Client: The target is a heme-binding protein, or possibly one domain of it: MSTHNDTPRPCMAIANQQLTLDQVQAAMKAMMEQAQATSETPVCMAIVDASGNMEAFAKMNNARVFTRRHAVRKAYTSAILGINSGDWGQNMSNIGQSVSENGDPMVTYEQGGVSIIKDGMILGGIGVGGIRGHNADEELAKVGLAAMGL

The starting minibinder is: MEKKFGFTIRKFLRLRELLFQSDDERAASLAIQFFAKNMPISSGVRYTEKELEEKFEEFLEYAKKNGIDEEWAKRAIELLKAVLESS

A model of the two together, with the target as the first chain:
């Protein structure tokens, strides 16, 4: 005699494909620790969900306003497109096109955004700004992605 | 002269919105990834009807490989056509 069905309700099934706080916190911790150990310049980092809404943000002391805003834009872009922001920018550069941001001022073509994808599902994006070097922001964002354990 | 269609960021975001109205979030996510990667999102890039049909065929193969329902994939193509033809 069973009084309950273990099958999740339809709305709860949709919720099973979202970033958890533990995943977000693990990524932020790993990125900040590595940034503090290796970066000579102030670093900013952001994580957003699949809709581009903020999950977390952190900055080192003396981070410039542009760097802070840009880290958020990189996270947003990667979440919305489902590809890393630098890869998208490289694709445009390879065909001689400038990225037009008409219609969405949050979009950026700069490296440093990484898509969070599991089993084909876009879960969000990570964005990093402020590290000098070729793709250095993106490499730190990848450290955060790895720490999520997806 | 062939028609030319532009796939701007505004049109991409509109397509994204429409695809995520479906109950198949995984298919929508995979479709977005395909279109973002394989159809440059720029006001300076234009597509002929032939180029679009080639992309539609590529998408249908991608959809099959990734377990996306065929009728869902065909509906996604119709949504993309409608978005590209909009002002």
């Amino acid at each position: 005699m069973s009084t309950h069905n273990d099958t999740p309700r339809p709305c709860m099934a949709i919720a099973n494909q979202q970033l958890t706080l533990d995943q977000v916190q693990a990524a932020m911790k790993a990125m900040m620790e590595q940034a503090q150990a290796t970066s000579e310049t102030p670093v900013c980092m952001a994580i957003v969900d699949a809709s581009g809404n903020m999950e977390a943000f952190a900055k080192m002391n003396n981070a410039r306003v542009f760097t802070r805003r840009h880290a958020v834009r990189k996270a947003y872009t990667s979440a919305i497109l489902g590809i890393n922001s630098g890869d998208w920018g490289q694709n445009m550069s390879n065909i001689g096109q400038s990225v037009s941001e008409n219609g969405d001022p949050m979009v950026t073509y700069e490296q440093g955004g990484v898509s969070i994808i599991k089993d084909g599902m876009i879960l969000g994006g990570i964005g990093v700004g402020g590290i000098r070097g070729h793709n250095a922001d993106e490499e730190l964002a990848k450290v955060g992605l790895a720490a999520m354990g997806l | 002269m062939e028609k030319k269609f532009g796939f701007t960021i505004r049109k991409f975001l509109r397509l994204r919105e429409l695809l995520f109205q479906s109950d198949d979030e995984r298919a929508a996510s995979l479709a977005i990834q395909f279109f973002a990667k394989n159809m440059p999102i720029s006001s300076g890039v234009r597509y002929t009807e032939k180029e679009l049909e080639e992309k539609f065929e590529e998408f249908l193969e991608y959809a099959k490989k990734n377990g996306i329902d065929e009728e869902w994939a065909k509906r996604a193509i119709e949504l993309l056509k409608a978005v590209l033809e909009s002002s």

Consultant: All structures and outcomes here are computed predictions, not measurements from an assay.

Client: If S29L, L30N and P40F were made, would predicted binding suffer?

Consultant: Yes, badly. In the binder's second helix, S29 hydrogen-bonds to the backbone of target I122, and L30 rests against target G120. Leucine cannot make that bond, N30 loses steady contact, and the binder shifts. Loop residue F40 reaches target Q97, but the extra bulk at 29 may be pushing the helix away.

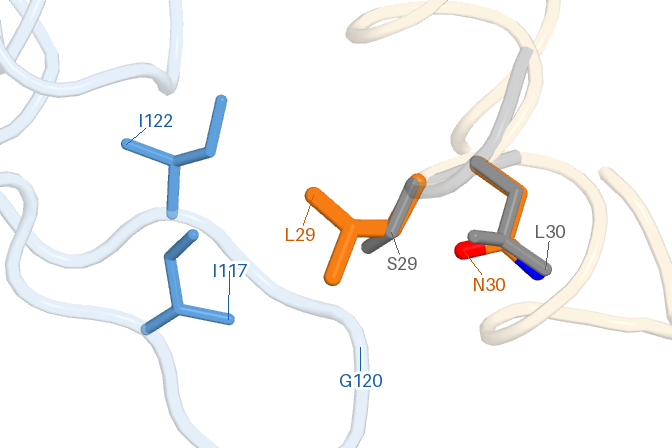
S29L and L30N near target I117, G120 and I122, with the old binder laid onto the new pose, old side chains gray, new ones orange and target residues blue. The close-ups each come from a single predicted structure, whose polar contacts are dashed; the discussion ignores those that don't recur across predictions.

Client: Estimate whether L13Y, L30F and S42A improve, impair or maintain binding.

Consultant: They likely impair it severely. In the first helix, Y13 adds hydrogen bonds to target Y76 and D104, and F30 still meets target G120. However, loop residue A42 lacks serine's bond to target Q97, and binder R16 and R26 each lose a backbone bond. The larger rings may disturb the seating of both helices.

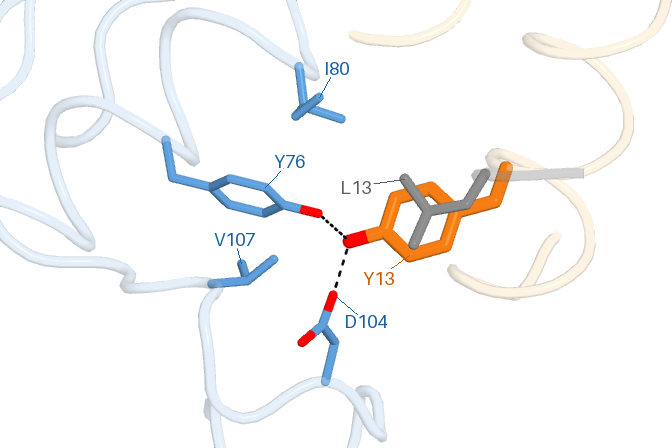
L13Y beside target Y76, I80, D104 and V107.

Client: Are R16Y, E25I and S29V likely to make the binder stickier?

Consultant: No, likely far less sticky, with no reliable pose to inspect. In the starting design, R16 hydrogen-bonds to the backbone of target A50, A79 and I80, a network tyrosine could hardly reproduce. The other substitutions put branched, greasy side chains beside target M121, so the blame may be shared.

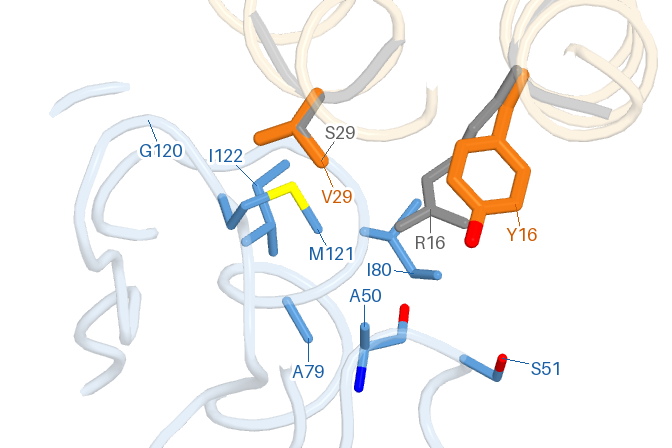
R16Y and S29V laid onto the earlier pose, near target A50, A79, I80 and I122.

Client: Is predicted binding impaired by F12R, R26M and L30W?

Consultant: Yes, heavily, and the binder's placement becomes uncertain. Its F12 normally covers target I80 and L81, an oily patch ill suited to arginine's charge. Methionine cannot replace R26's bond to the backbone of target D119, and tryptophan may be too large against target G120.

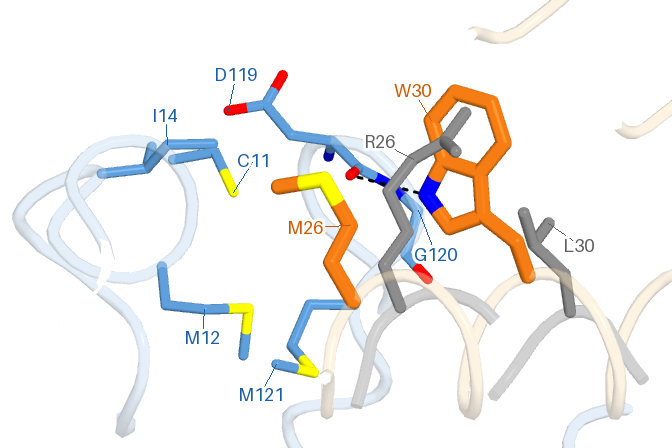
R26M and L30W near target D119, G120 and M121.

Client: Would you expect I9M, E25Q and A36S to destabilise the complex?

Consultant: No, it is likely stabilised, and this becomes the best design so far. In the first helix, I9 touches target V107, while the longer, flexible M9 also reaches W88 and N102. In the second, S36 keeps alanine's contact with target L81 and adds a bond to its backbone. Q25 stays against target M121. Both additions plausibly help, though neither is isolated.

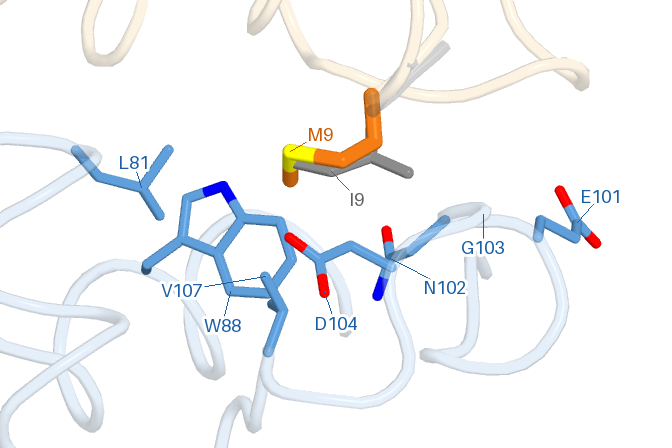
I9M among target W88, N102, D104 and V107.

Client: Building on that, do R10H, F12L and G44S weaken or strengthen the grip?

Consultant: They weaken it, according to the prediction. L12 keeps target L81 but loses I80, suggesting that the broad ring covers this patch better. Binder R10 only grazes target N102, so H10 has little to lose. Loop residue S44 gains a hydrogen bond to target Q97, without rescuing the variant.

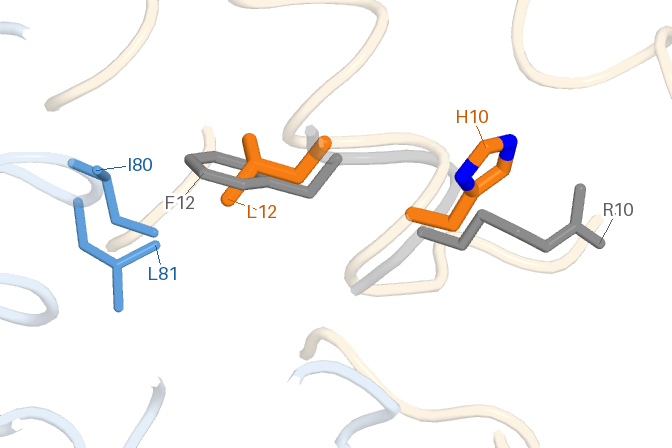
F12L and R10H, with target I80 and L81.

Client: If D23G, I32V and P40A were made, would binding suffer?

Consultant: No, it is predicted to improve, making this the best design so far. V32 retains isoleucine's contact with target I122, while A40 only brushes target I95. The gain appears at binder Q25, which now meets target N16 and Q17 and bonds to the Q17 backbone. Glycine in the nearby loop may allow that approach, but this is an inference.

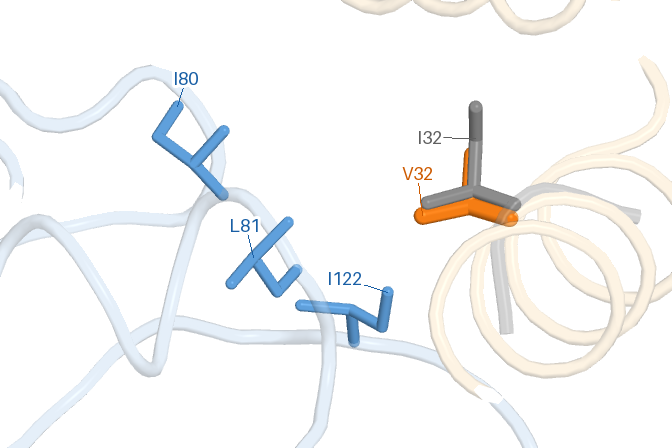
I32V beside target I80, L81 and I122.

Client: From there, estimate the effect of R16K, R26S and K37A.

Consultant: They likely impair binding greatly. K16 keeps the positive charge and touches target I80, yet loses all of arginine's backbone bonds. S26 loses the bond to target D119, and A37 scarcely reaches target I83. Arginine's flat head, able to donate hydrogen bonds in several directions, seems to matter beyond its charge.

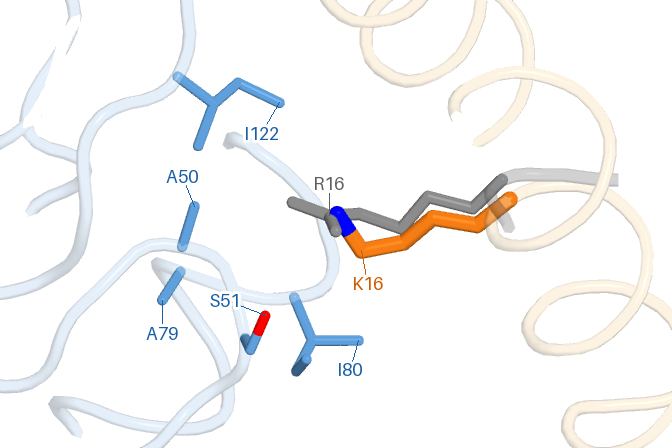
R16K near target A50, A79 and I80.

Client: Are Q25E, R26Q and S36Q likely to make it stickier?

Consultant: No, likely less sticky. E25 loses target N16 and Q17, perhaps because glutamate cannot donate a hydrogen bond as glutamine does. Q26 keeps the backbone bond to target D119 but leaves M121. Q36 extends to target I83 and W88, while neighbouring binder residues V32, Q33 and K37 lose some packing.

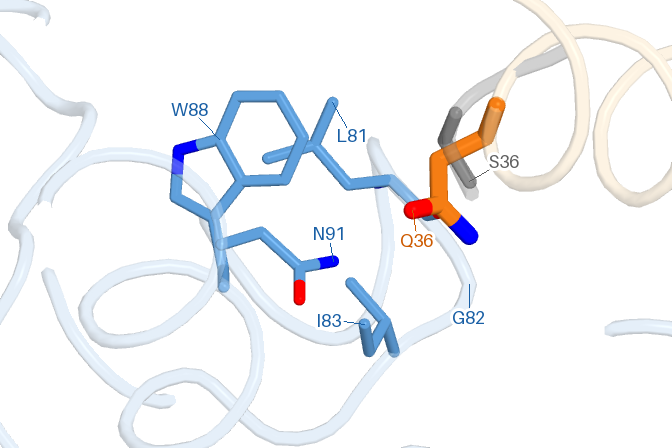
S36Q beside target L81, I83, W88 and N91.

Client: Is binding impaired by R16W, L30Q and K37D?

Consultant: Yes, the predicted loss is large, and no dependable pose emerges. Tryptophan offers bulk where R16 offers several hydrogen-bond donors. Glutamine makes the contact with target G120 polar, and aspartate may be too short to lie along target I83 as K37 does.

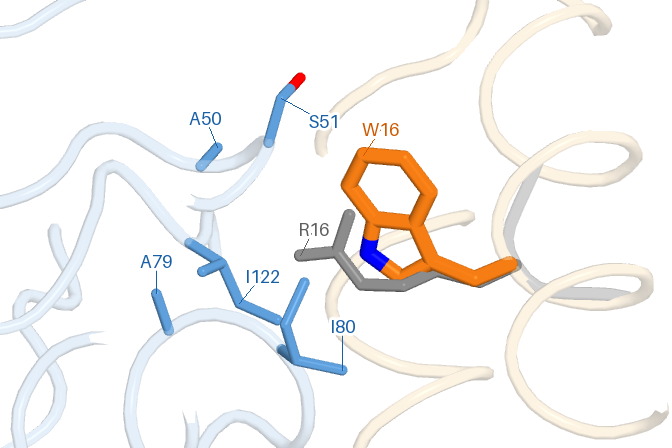
R16W laid onto the earlier pose, near target A50, A79 and I80.

Client: Would you expect R16E, S36I and S43F to destabilise the complex?

Consultant: Yes, likely by a wide margin, leaving the pose unresolved. All three remove hydrogen-bonding groups suited to the target backbone: R16's at A50, A79 and I80, S36's at L81, and loop residue S43's at E101. Glutamate would also probably be repelled by the carbonyl oxygens that favor arginine.

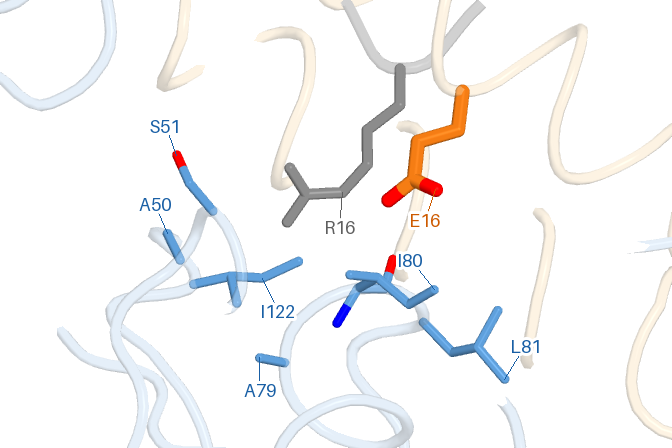
R16E near target A50, A79, I80 and L81.

Client: Do F12M, Q25M and I41L weaken or strengthen the grip?

Consultant: They are predicted to weaken it. M12 loses target I80 and only skims L81, again suggesting that the ring is useful. M25 gives up target N16 and Q17 and hardly meets M121. Loop residue L41 keeps target W88 and adds L81, so the methionines are the likelier cause.

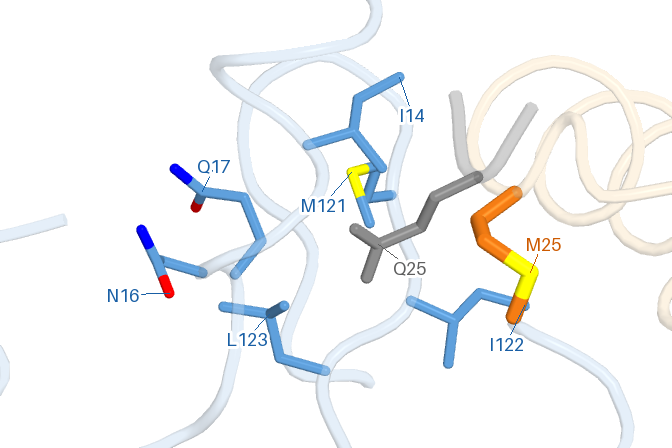
Q25M near target N16, Q17 and M121.

Client: If S29A, Q33V and I41L were made, would binding suffer?

Consultant: Yes, sharply, in the prediction. Binder Q33 spans target G82, I117 and I122 and bonds to the G120 backbone, whereas the short valine reaches only G82. A29 keeps its packing but loses the bond to target I122, and binder Q25 lets go of target Q17. L41 stays on target W88, so the trouble probably lies in the second helix.

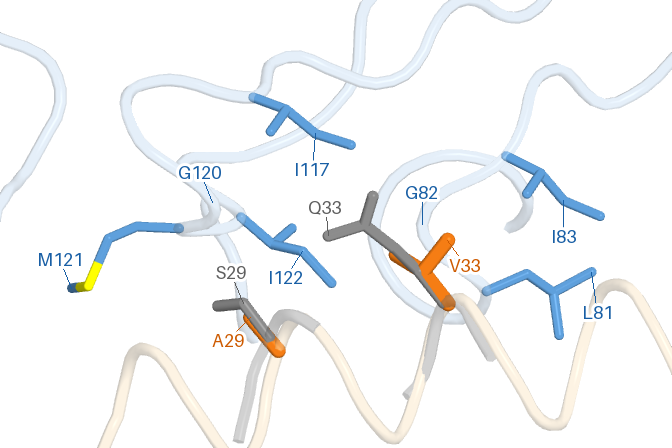
Q33V and S29A beside target G82, I117, G120 and I122.

Client: Estimate whether R16E, K37L and I41M improve, impair or maintain binding.

Consultant: They likely impair it drastically, and the binder has no trustworthy placement. Leucine and methionine could plausibly still pack against target I83 and W88. That makes the charge reversal at binder position 16, which removes the donors for the target backbone, the main suspect.

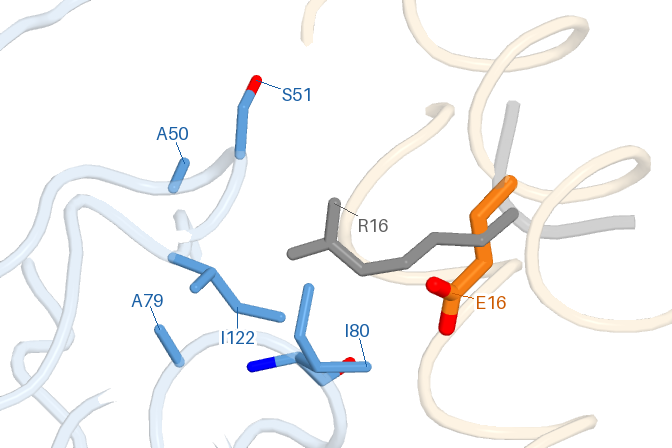
R16E laid onto the earlier pose, beside target A50, A79 and I80.

Client: Are M9W, S36Q and I41V likely to make the binder stickier?

Consultant: No, likely about unchanged, so they are not kept. W9 adds target I80 and L81 and a hydrogen bond to D104, and Q36 again reaches target I83 and W88. Meanwhile, V41 withdraws from target W88, and binder K37 loses target I83. Gains and losses may cancel.

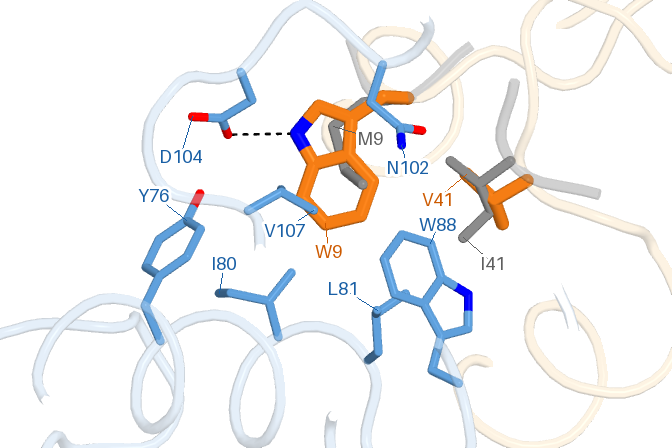
M9W and I41V among target I80, L81, W88 and D104.

Client: Is binding impaired by S29G, G44K and E85D?

Consultant: No, it is predicted to be preserved, and the best design so far stands. G29 loses serine's bond to target I122, but binder L30 gains a backbone-to-backbone bond with target G120, perhaps through a closer approach. K44 forms a salt bridge with target E101, while binder S42 and V45 stop packing against target Q97. Binder position 85 has no steady contact either way.

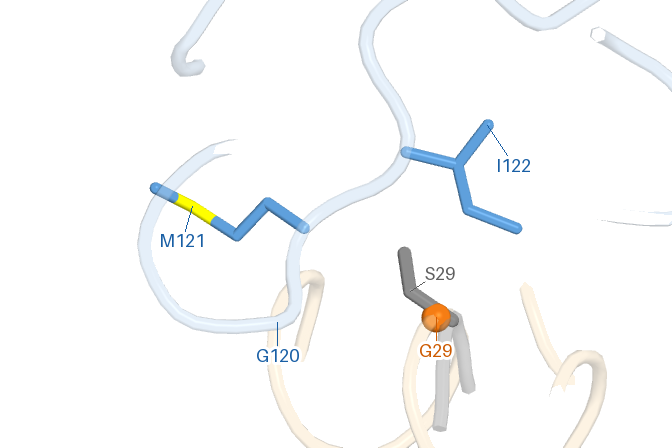
S29G beside target G120, M121 and I122.

Client: Would you expect S29E, L30K and I41S to destabilise the complex?

Consultant: Yes, likely severely, with no credible pose. Two long, charged side chains replace S29 and L30 where the helix lies close to target G120 through I122, probably leaving little room for them or their water. Serine also removes the hydrophobic bulk that I41 sets against target W88.

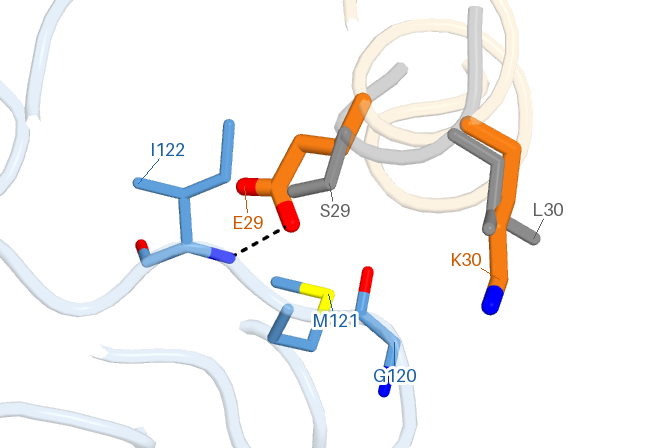
S29E and L30K near target G120, M121 and I122.

Client: Do Q33R, K37E and G44K weaken or strengthen the grip?

Consultant: Neither; the predicted grip is essentially unchanged, and they are not kept. R33 preserves glutamine's packing and trades the backbone bond to target G120 for one to G82. E37 still lies against target I83, suggesting that length matters more than charge there. K44 again pairs with target E101 as the loop loses packing on Q97.

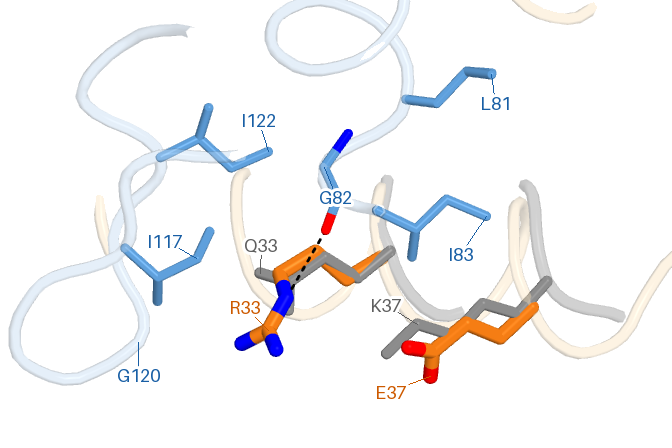
Q33R and K37E beside target G82, I83, I117 and I122.

Client: Which design is best overall?

Consultant: The one carrying I9M, D23G, E25Q, I32V, A36S and P40A. It has a confidently modelled interface and is predicted to bind far better than the start: MEKKFGFTMRKFLRLRELLFQSGDQRAASLAVQFFSKNMAISSGVRYTEKELEEKFEEFLEYAKKNGIDEEWAKRAIELLKAVLESS

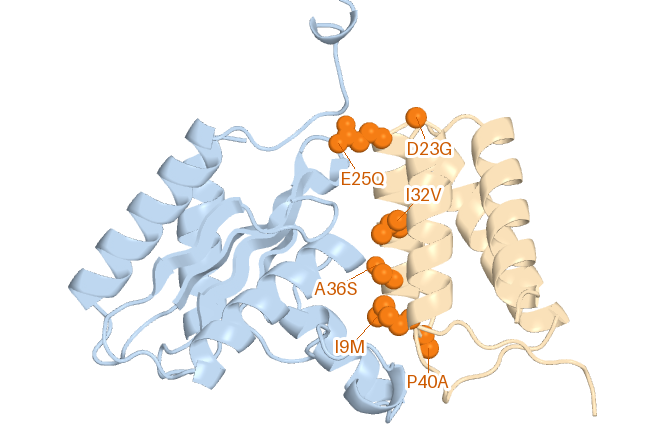
The final complex, with the target pale blue, the binder pale orange and side chains that differ from the start as orange spheres.

Client: What does this target want from a binder?

Consultant: The predictions favor hydrogen bonds to its exposed backbone, surrounded by well-fitted hydrophobic packing. Substitutions come in groups, so individual preferences are inferred.

In the binder's first helix, they favor arginine at 16 for target A50, A79 and I80; every variant replacing it fares far worse, even with lysine. They also favor phenylalanine at 12 over target I80 and L81, and a long hydrophobic residue at 9.

In the second helix, they favor glutamine at 25 for target N16 and Q17, arginine at 26 for target D119, serine or glycine at 29, and leucine at 30. Position 33 suits a long hydrogen-bond donor, and 36 a serine or glutamine that bonds to target L81. The following loop benefits from hydrophobic bulk at 41 against target W88, with serines at 42 and 43 for target Q97 and E101.

The predictions argue against bulk or charge at 29, aromatic or polar replacements at 30, and a short side chain at 33. Extra contacts, such as those of W9 or K44, bring no net predicted gain in variants that lose existing packing.